Designing a minibinder against a tick esterase-domain protein

The target is the SGNH hydrolase-type esterase domain-containing protein from Haemaphysalis longicornis.

Target sequence: MSAACASSRLIWKFPSQAPTCAIVGYSETKFLNKNFDPSSPHSPVLITLPGAGIRNVVNLLDFVPRGVTKLILHVGKNDVANTKFQDAKERYSNLLQHIAKERPDVQATFVNLLLPRLPNRRRNPYDCPAPARFNREAHAFNCLLV

Starting binder sequence: MDNDALDILETIAAALQFSGLFTKEQLEKMKKDIIKEFELDEEEAEEFSKLFDETIEEVKKRIQ

Predicted structure:
């Protein structure tokens, strides 16, 4: 069973074994729980804050257990949508430097692929009114993070 | 198509970077569950399914 914060802004998943992998960011947990055993050491610990931006990861890093050697940063969508591309790029560079300093035990850090956005026929708080611009910048962001 | 469905797909793609986290059967089940949950019509479901498959394939290339 996952450990969940009472706040709607922070949801935790901690397997009962010493996890080796973590995903940190705005990840959605729906359907993931149905498809893996969160108590297994092969399952990632998910540390999620809805709406998280790149800079939020600094505060979430304290929750990444020791023993985690692979870290996936699931951020960037909100930064690309809401700030200049150069600012988002700088935030990511600063985050990687921070992780290298504070968690040198993490052997590999990966950044998630940002997916394109389309105008949503239903109202959606994450809807992008100018999807062509978002999609160009998200693509550029993905290319920088290879 | 519903951007919430895309957000879930993005999360699945992130999780796949652990190689072997999800079987082919699990991925197909997730795809169908998302189509049902968000009530995608036939056209939307075909578009989502194509994007789902392309995204999974792209992530596999990226993590080689």
């Amino acid at each position: 069973m996952s450990a969940a914060c009472a706040s709607s802004r922070l949801i935790w998943k901690f397997p009962s074994q010493a996890p080796t992998c973590a995903i940190v960011g705005y990840s959605e947990t729906k359907f993931l729980n149905k498809n893996f055993d969160p108590s297994s050491p092969h399952s990632p610990v998910l540390i999620t804050l809805p709406g998280a931006g790149i800079r939020n990861v600094v505060n979430l890093l304290d929750f990444v257990p020791r023993g985690v050697t692979k870290l996936i940063l699931h951020v960037g969508k909100n930064d690309v949508a809401n700030t200049k591309f150069q600012d988002a790029k700088e935030r990511y560079s600063n985050l990687l430097q921070h992780i290298a300093k504070e968690r040198p035990d993490v052997q590999a850090t990966f950044v998630n692929l940002l997916l394109p956005r389309l105008p949503n026929r239903r109202r959606n708080p994450y809807d992008c009114p100018a999807p062509a611009r978002f999609n160009r910048e998200a693509h550029a962001f993905n290319c920088l993070l290879v | 198509m519903d951007n919430d469905a895309l957000d879930i797909l993005e999360t699945i793609a992130a999780a796949l970077q652990f190689s072997g986290l999800f079987t082919k059967e699990q991925l197909e089940k997730m795809k169908k569950d998302i189509i049902k949950e968000f009530e995608l019509d036939e056209e939307e479901a075909e578009e989502f399914s194509k994007l789902f498959d392309e995204t999974i394939e792209e992530v596999k290339k990226r993590i080689q």

All structures and binding outcomes here are computed predictions, with nothing measured.

1. Ala14Pro + Val59Gln in the binder: good idea or bad? Bad idea; predicted binding falls far below that of the starting design, our first reference. Ala14 nestles against target Asn112, sharing a backbone hydrogen bond, while Val59 only grazes target Leu113. The variant finds no reliable placement, probably because proline distorts helix 1, though the substitutions are not tested separately.

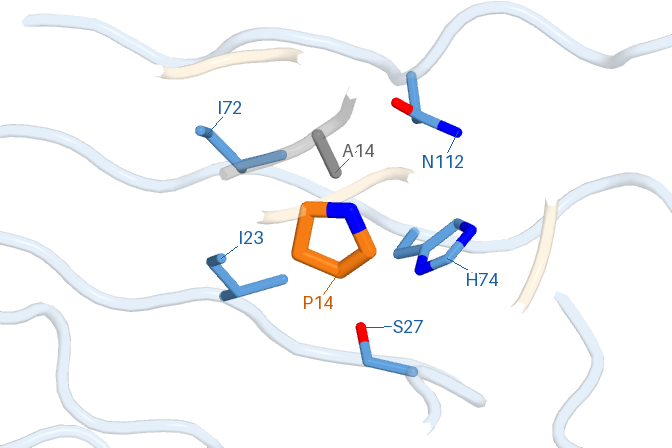
Ala14Pro is overlaid on the reference pose near target His74 and Asn112, with the old side chain gray, the new one orange and target residues blue. Throughout, dashed lines are the polar contacts of just the one model drawn; the text follows the consensus of the predictions, so the two can differ.

2. Is the Ile8Pro + Leu21Ile candidate a stronger or weaker binder than the reference? Far weaker, by prediction, with no convincing complex. Ile8 normally rests against target Glu28 and Phe31, and loop residue Leu21 against target Pro44. Proline, which lacks the backbone NH that helices use, is again the likelier culprit.

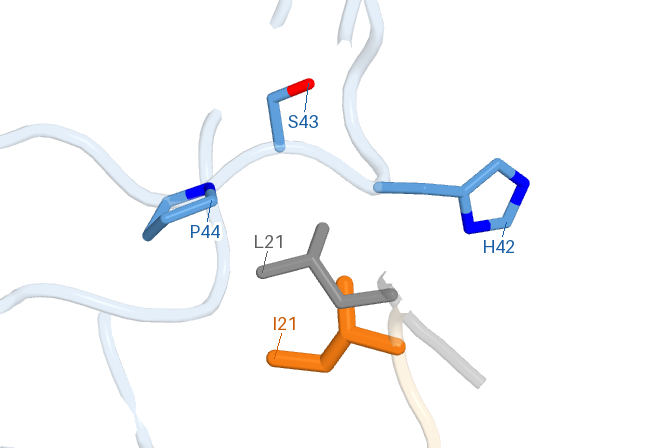
Leu21Ile is overlaid on the reference pose beside target His42 and Pro44.

3. Does Leu6Ile + Thr11Ser weaken the interaction? No, the modelled interaction tightens, and this becomes the reference. In helix 1, Leu6 only brushed a target loop, whereas Ile6 settles against its Leu115, Arg117 and Leu118. Ser11 keeps the hydrogen bond to target Glu28's backbone but leaves target Leu32, which binder Ala15 now meets. Either substitution could account for the gain.

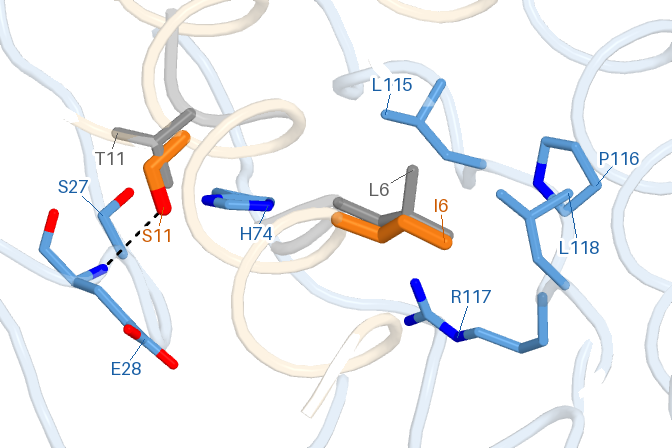
Leu6Ile + Thr11Ser appears with target Ser27, Glu28, Leu115, Arg117 and Leu118.

4. Is binding lost with Leu40Val + Leu51Gln? No, predicted binding is roughly preserved, and the reference stays. Loop position 40 skims target Arg122 with either side chain. In helix 3, Gln51 loosens leucine's contact with target Pro116, suggesting that this nonpolar contact contributes little.

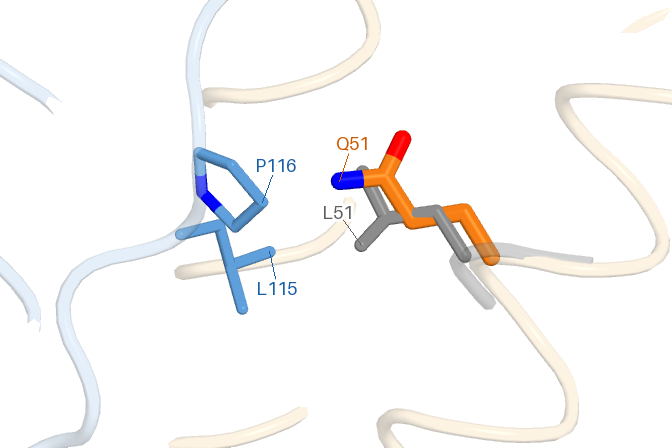
Leu51Gln appears beside target Leu115 and Pro116.

5. How about Glu10Gln + Ser11Thr, good idea or bad? Bad; predicted binding drops steeply, and the binder's placement becomes uncertain. From helix 1, Glu10 hydrogen-bonds to target Tyr26, His74 and the Leu115 backbone, and pairs with target Arg117. Since the starting design accommodates Thr11, suspicion falls on losing the carboxylate.

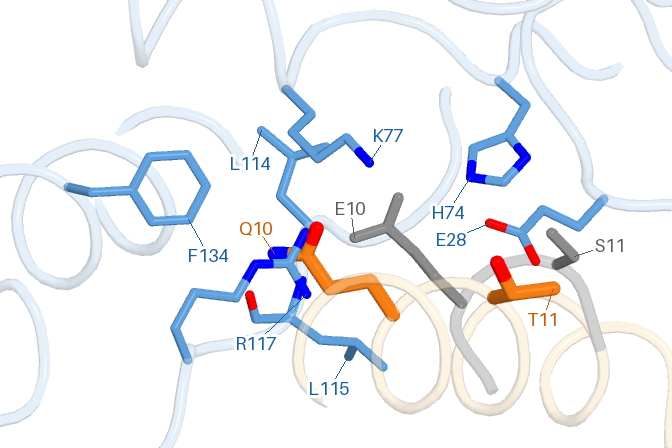
Glu10Gln + Ser11Thr is overlaid on the reference pose near target Glu28, His74 and Arg117.

6. Does Glu10Lys + Arg62Lys make a stronger or weaker binder? Much weaker, the prediction says, with no dependable pose. Lys10 would bring positive charge toward target Arg117. Lys62, in helix 3, may also fail to reproduce arginine's contact with target Leu113 and its hydrogen bond to target Asn142's backbone.

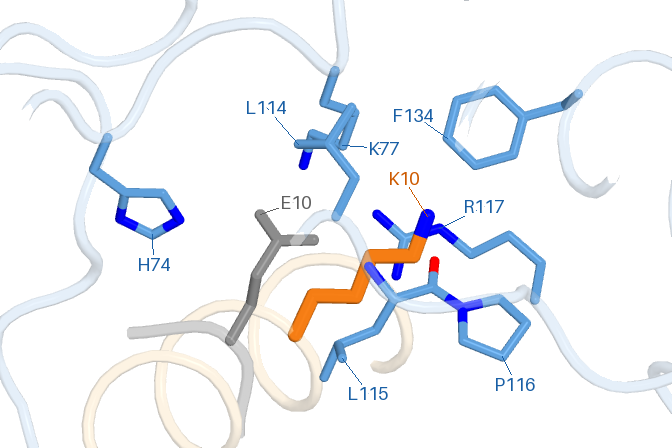
Glu10Lys is overlaid on the reference pose near target His74, Lys77 and Arg117.

7. Does Asn3Asp + Phe18Ala weaken the interaction? No, it is predicted to tighten, and both helix 1 substitutions enter the reference. Ala18 still meets target Ile23 and Pro44 but gives up the ring's packing against target Cys21, Lys70 and Ile72. Asp3 touches target Arg117 less than asparagine did, and binder Leu21 shifts from target Pro44 to His42. These contacts do not explain the gain.

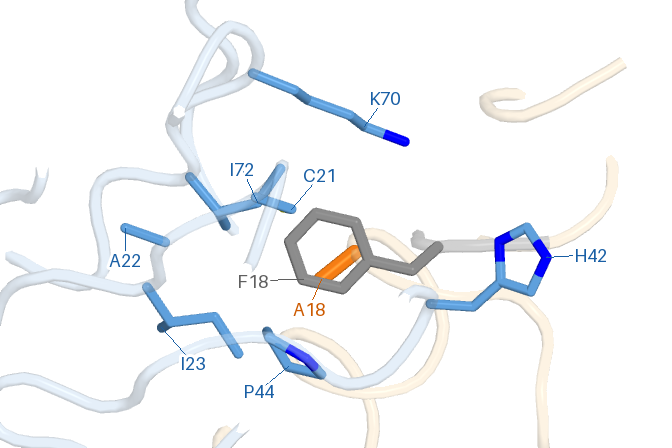
Phe18Ala appears among target Cys21, Ile23, Pro44, Lys70 and Ile72.

8. Is binding lost with Phe22Met + Arg62Ile? Yes, computed binding declines sharply. Loop residue Phe22 spans target Leu32, Asn35 and Phe36, while methionine reaches only Phe36. Ile62 retains target Leu113, but its side chain cannot hydrogen-bond to target Asn142's backbone. Either loss may matter.

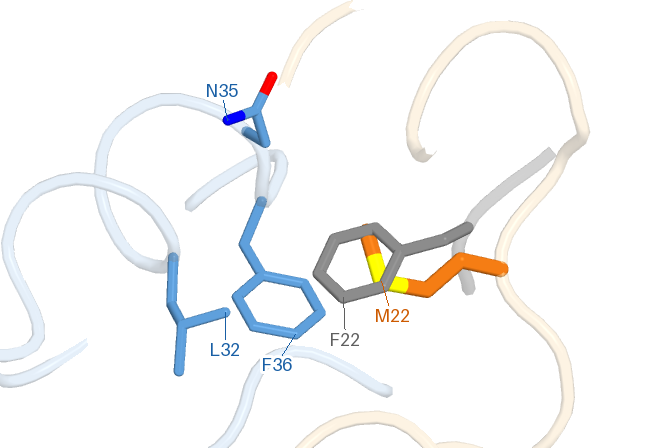
Phe22Met appears with target Leu32, Asn35 and Phe36.

9. Glu10Thr + Glu37Gln: good or bad for binding? Bad; predicted affinity plunges, and no clear pose emerges. Threonine is probably too short to reach Glu10's partners. In helix 2, Glu37 lies against target Phe31 and forms a salt bridge with target Lys30, which neutral glutamine cannot keep.

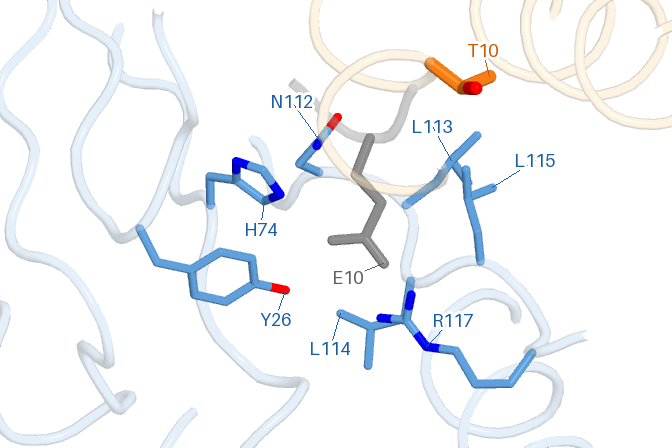
Glu10Thr is overlaid on the reference pose near target Tyr26, His74 and Leu115.

10. Is Glu10Trp + Asp33Ile stronger or weaker than the reference? Far weaker in the prediction, with its position on the target unresolved. Tryptophan puts a bulky ring where a compact carboxylate accepts hydrogen bonds. That seems more disruptive than replacing Asp33, which leans on target Phe31 from helix 2.

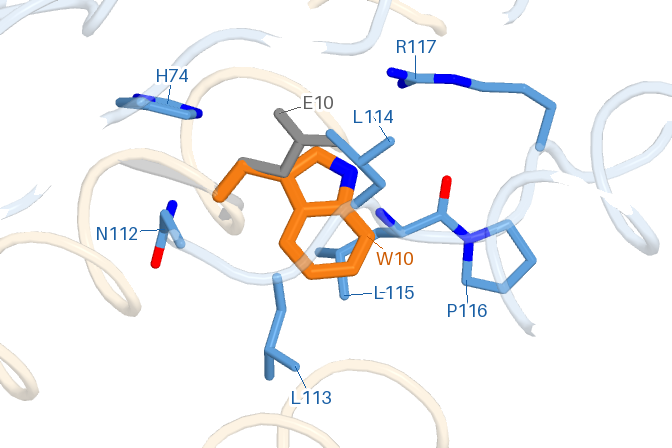
Glu10Trp is overlaid on the reference pose near target His74, Leu114 and Leu115.

11. Does Ile34Thr + Arg62Ala weaken the interaction? Yes, the modelled interaction weakens greatly, leaving no trustworthy pose. Threonine offers less nonpolar surface where Ile34, in helix 2, meets target Phe31. Alanine lacks Arg62's reach toward target Leu113 and Asn142, so both changes may contribute.

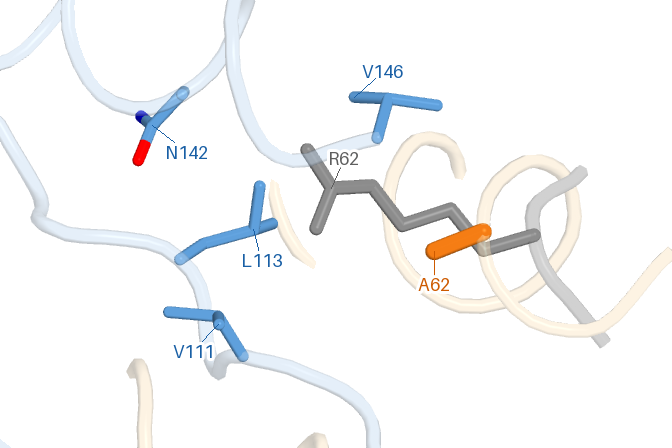
Arg62Ala is overlaid on the reference pose near target Leu113 and Asn142.

12. Is binding lost with Ile6Leu + Glu10Gln? Yes, predicted binding falls a long way. Leu6 loses touch with target Leu115. Gln10 keeps the hydrogen bond to target Tyr26 and adds one to target Leu113's backbone, but loses those to target His74 and the Leu115 backbone. Matching glutamate's shape is apparently not enough, though Leu6 may share the blame.

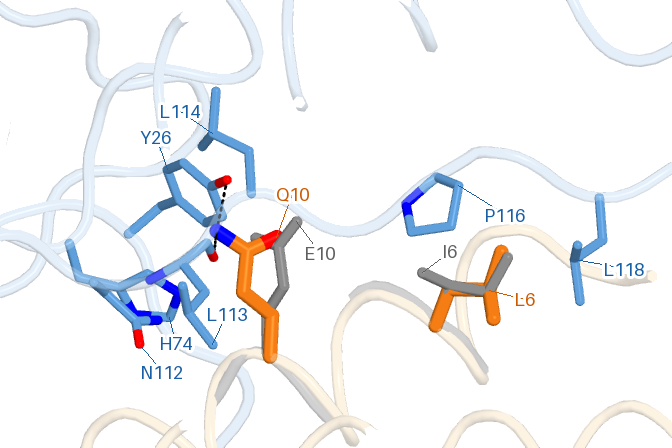
Ile6Leu + Glu10Gln appears with target Tyr26, His74, Leu113 and Leu118.

13. What about Met1Arg + Arg62Tyr, good idea or bad? Bad; expected binding drops heavily, without a settled pose. At the binder's tip, Met1 touches target Leu118 and shares a backbone hydrogen bond with target Pro119. Arginine may be unwelcome beside that arginine-rich target loop, and tyrosine may miss Arg62's bond to target Asn142.

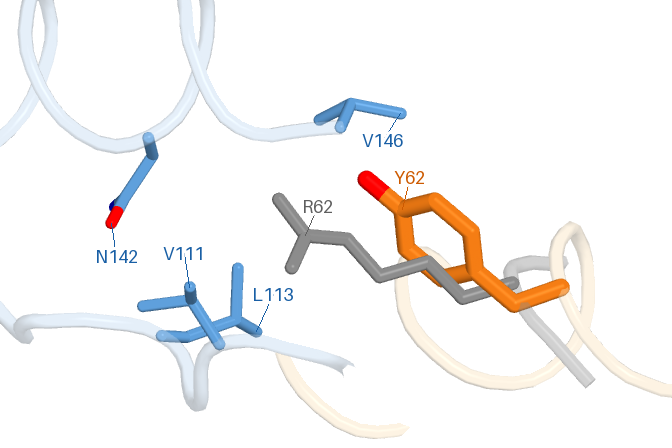
Arg62Tyr is overlaid on the reference pose near target Leu113, Asn142 and Val146.

14. Is the Glu10Leu + Gln26Leu candidate stronger or weaker? It is predicted to be much weaker and cannot be placed reliably. Gln26, in helix 2, scarcely reaches target Asn35, so the likelier cause is Leu10, whose side chain cannot form hydrogen bonds.

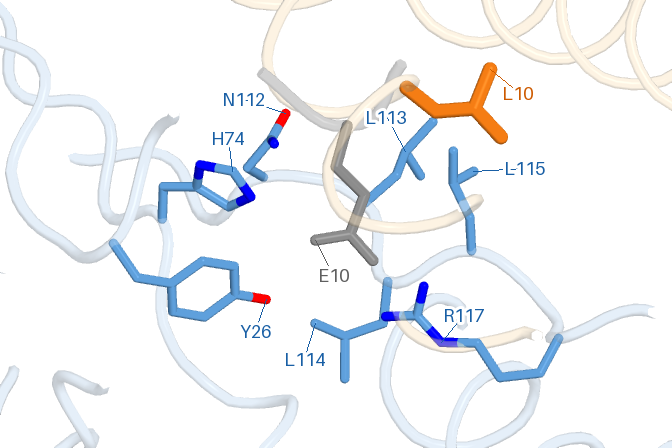
Glu10Leu is overlaid on the reference pose near target Tyr26, His74 and Arg117.

15. Does Glu10Met + Leu21Ser weaken the interaction? Yes, though the predicted loss is less severe. Met10 fits against target Tyr26, His74, Leu114 and Leu115 without glutamate's side-chain hydrogen bonds or salt bridge, and Ser21 lets go of target His42. Flexible methionine may partly compensate by filling the space.

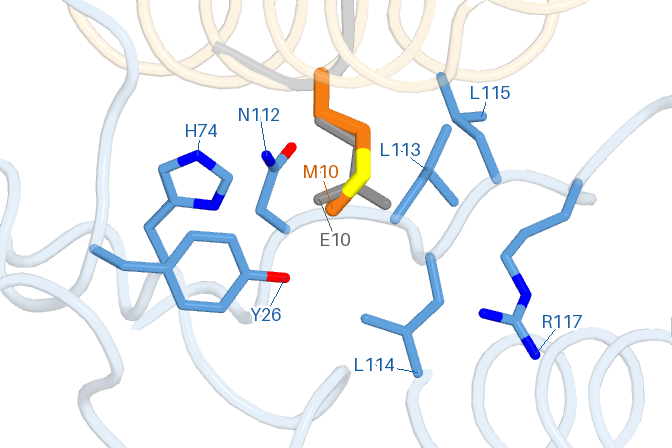
Glu10Met appears among target Tyr26, His74, Leu114 and Leu115.

16. Is binding lost with Asp2Asn + Gln17Met? No, predicted binding improves, making this the reference. In helix 1, Met17 keeps glutamine's contacts with target Lys70 and Ile72 and also lies against target Asn112. Loop position 2 loses a faint contact with target Asn120. Elsewhere, binder Arg62 gains target Val146, while binder Glu10 loses its salt bridge to target Arg117. Added packing plausibly helps, but neither substitution is isolated.

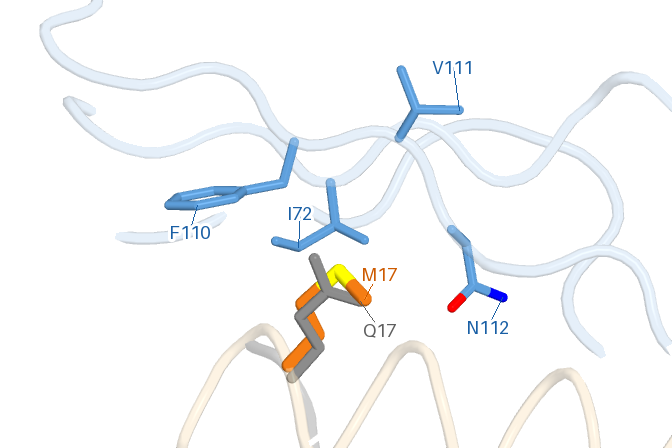
Gln17Met appears with target Ile72, Phe110 and Asn112.

17. Asp7Glu + Glu10Arg: good idea or bad? Bad idea; computed binding drops. In helix 1, Asp7 forms salt bridges with target Lys77 and Arg117, but Glu7 keeps only Lys77. Arg10 loses the hydrogen bonds to target Tyr26, His74 and Leu115, though it gains one to target Leu113's backbone. The contacts leave unclear why this candidate suffers less than the one carrying Lys10.

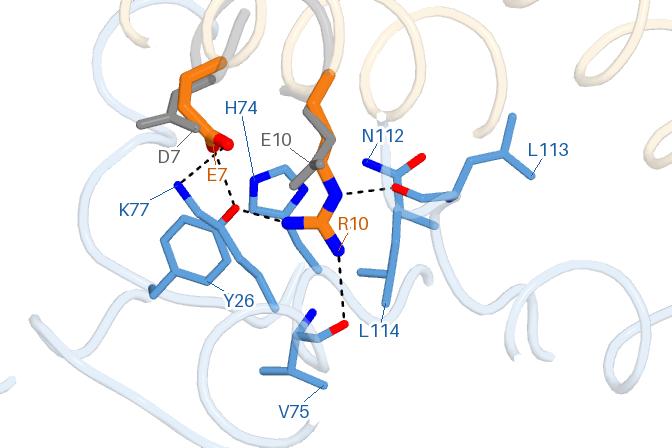
Asp7Glu + Glu10Arg appears with target Tyr26, His74, Lys77 and Leu113.

The best design is candidate 16, predicted to bind far better than the start. It carries Asp2Asn + Asn3Asp + Leu6Ile + Thr11Ser + Gln17Met + Phe18Ala.

Final binder sequence: MNDDAIDILESIAAALMASGLFTKEQLEKMKKDIIKEFELDEEEAEEFSKLFDETIEEVKKRIQ

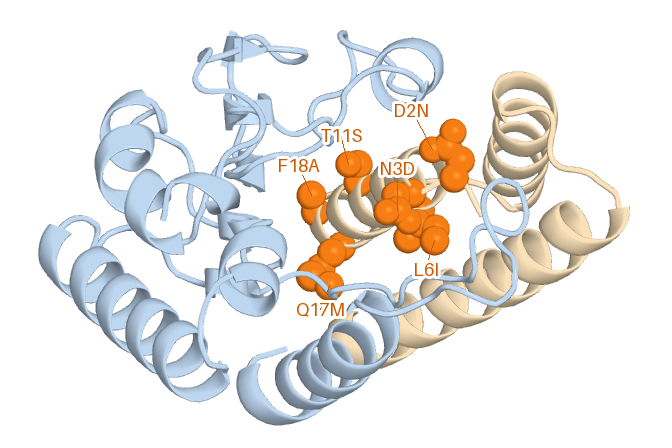
The final complex shows the target in pale blue and the binder in pale orange, with side chains that differ from the start as orange spheres.

So what does this target want? The predictions favor an unbroken helix 1 presenting Glu10 to target Tyr26, His74 and the Leu115 backbone. Every candidate replacing it fares worse, although each carries a second substitution. Its hydrogen bonds seem more important than its salt bridge, which the best design lacks. Around it, the favored binder has Ile6 against the target's Leu115 loop, acidic Asp7 by target Lys77 and Arg117, small side chains at 11, 14 and 18, and nonpolar Met17 on target Ile72.

Farther out, the predictions favor keeping aromatic Phe22 by target Phe36, nonpolar Ile8 and Ile34 on target Phe31, acidic Glu37 by target Lys30, and Arg62 donating hydrogen bonds to the target's backbone, all inferred from paired substitutions. They disfavor proline within helix 1 and trading away either Glu10 or Arg62, even for a close chemical relative.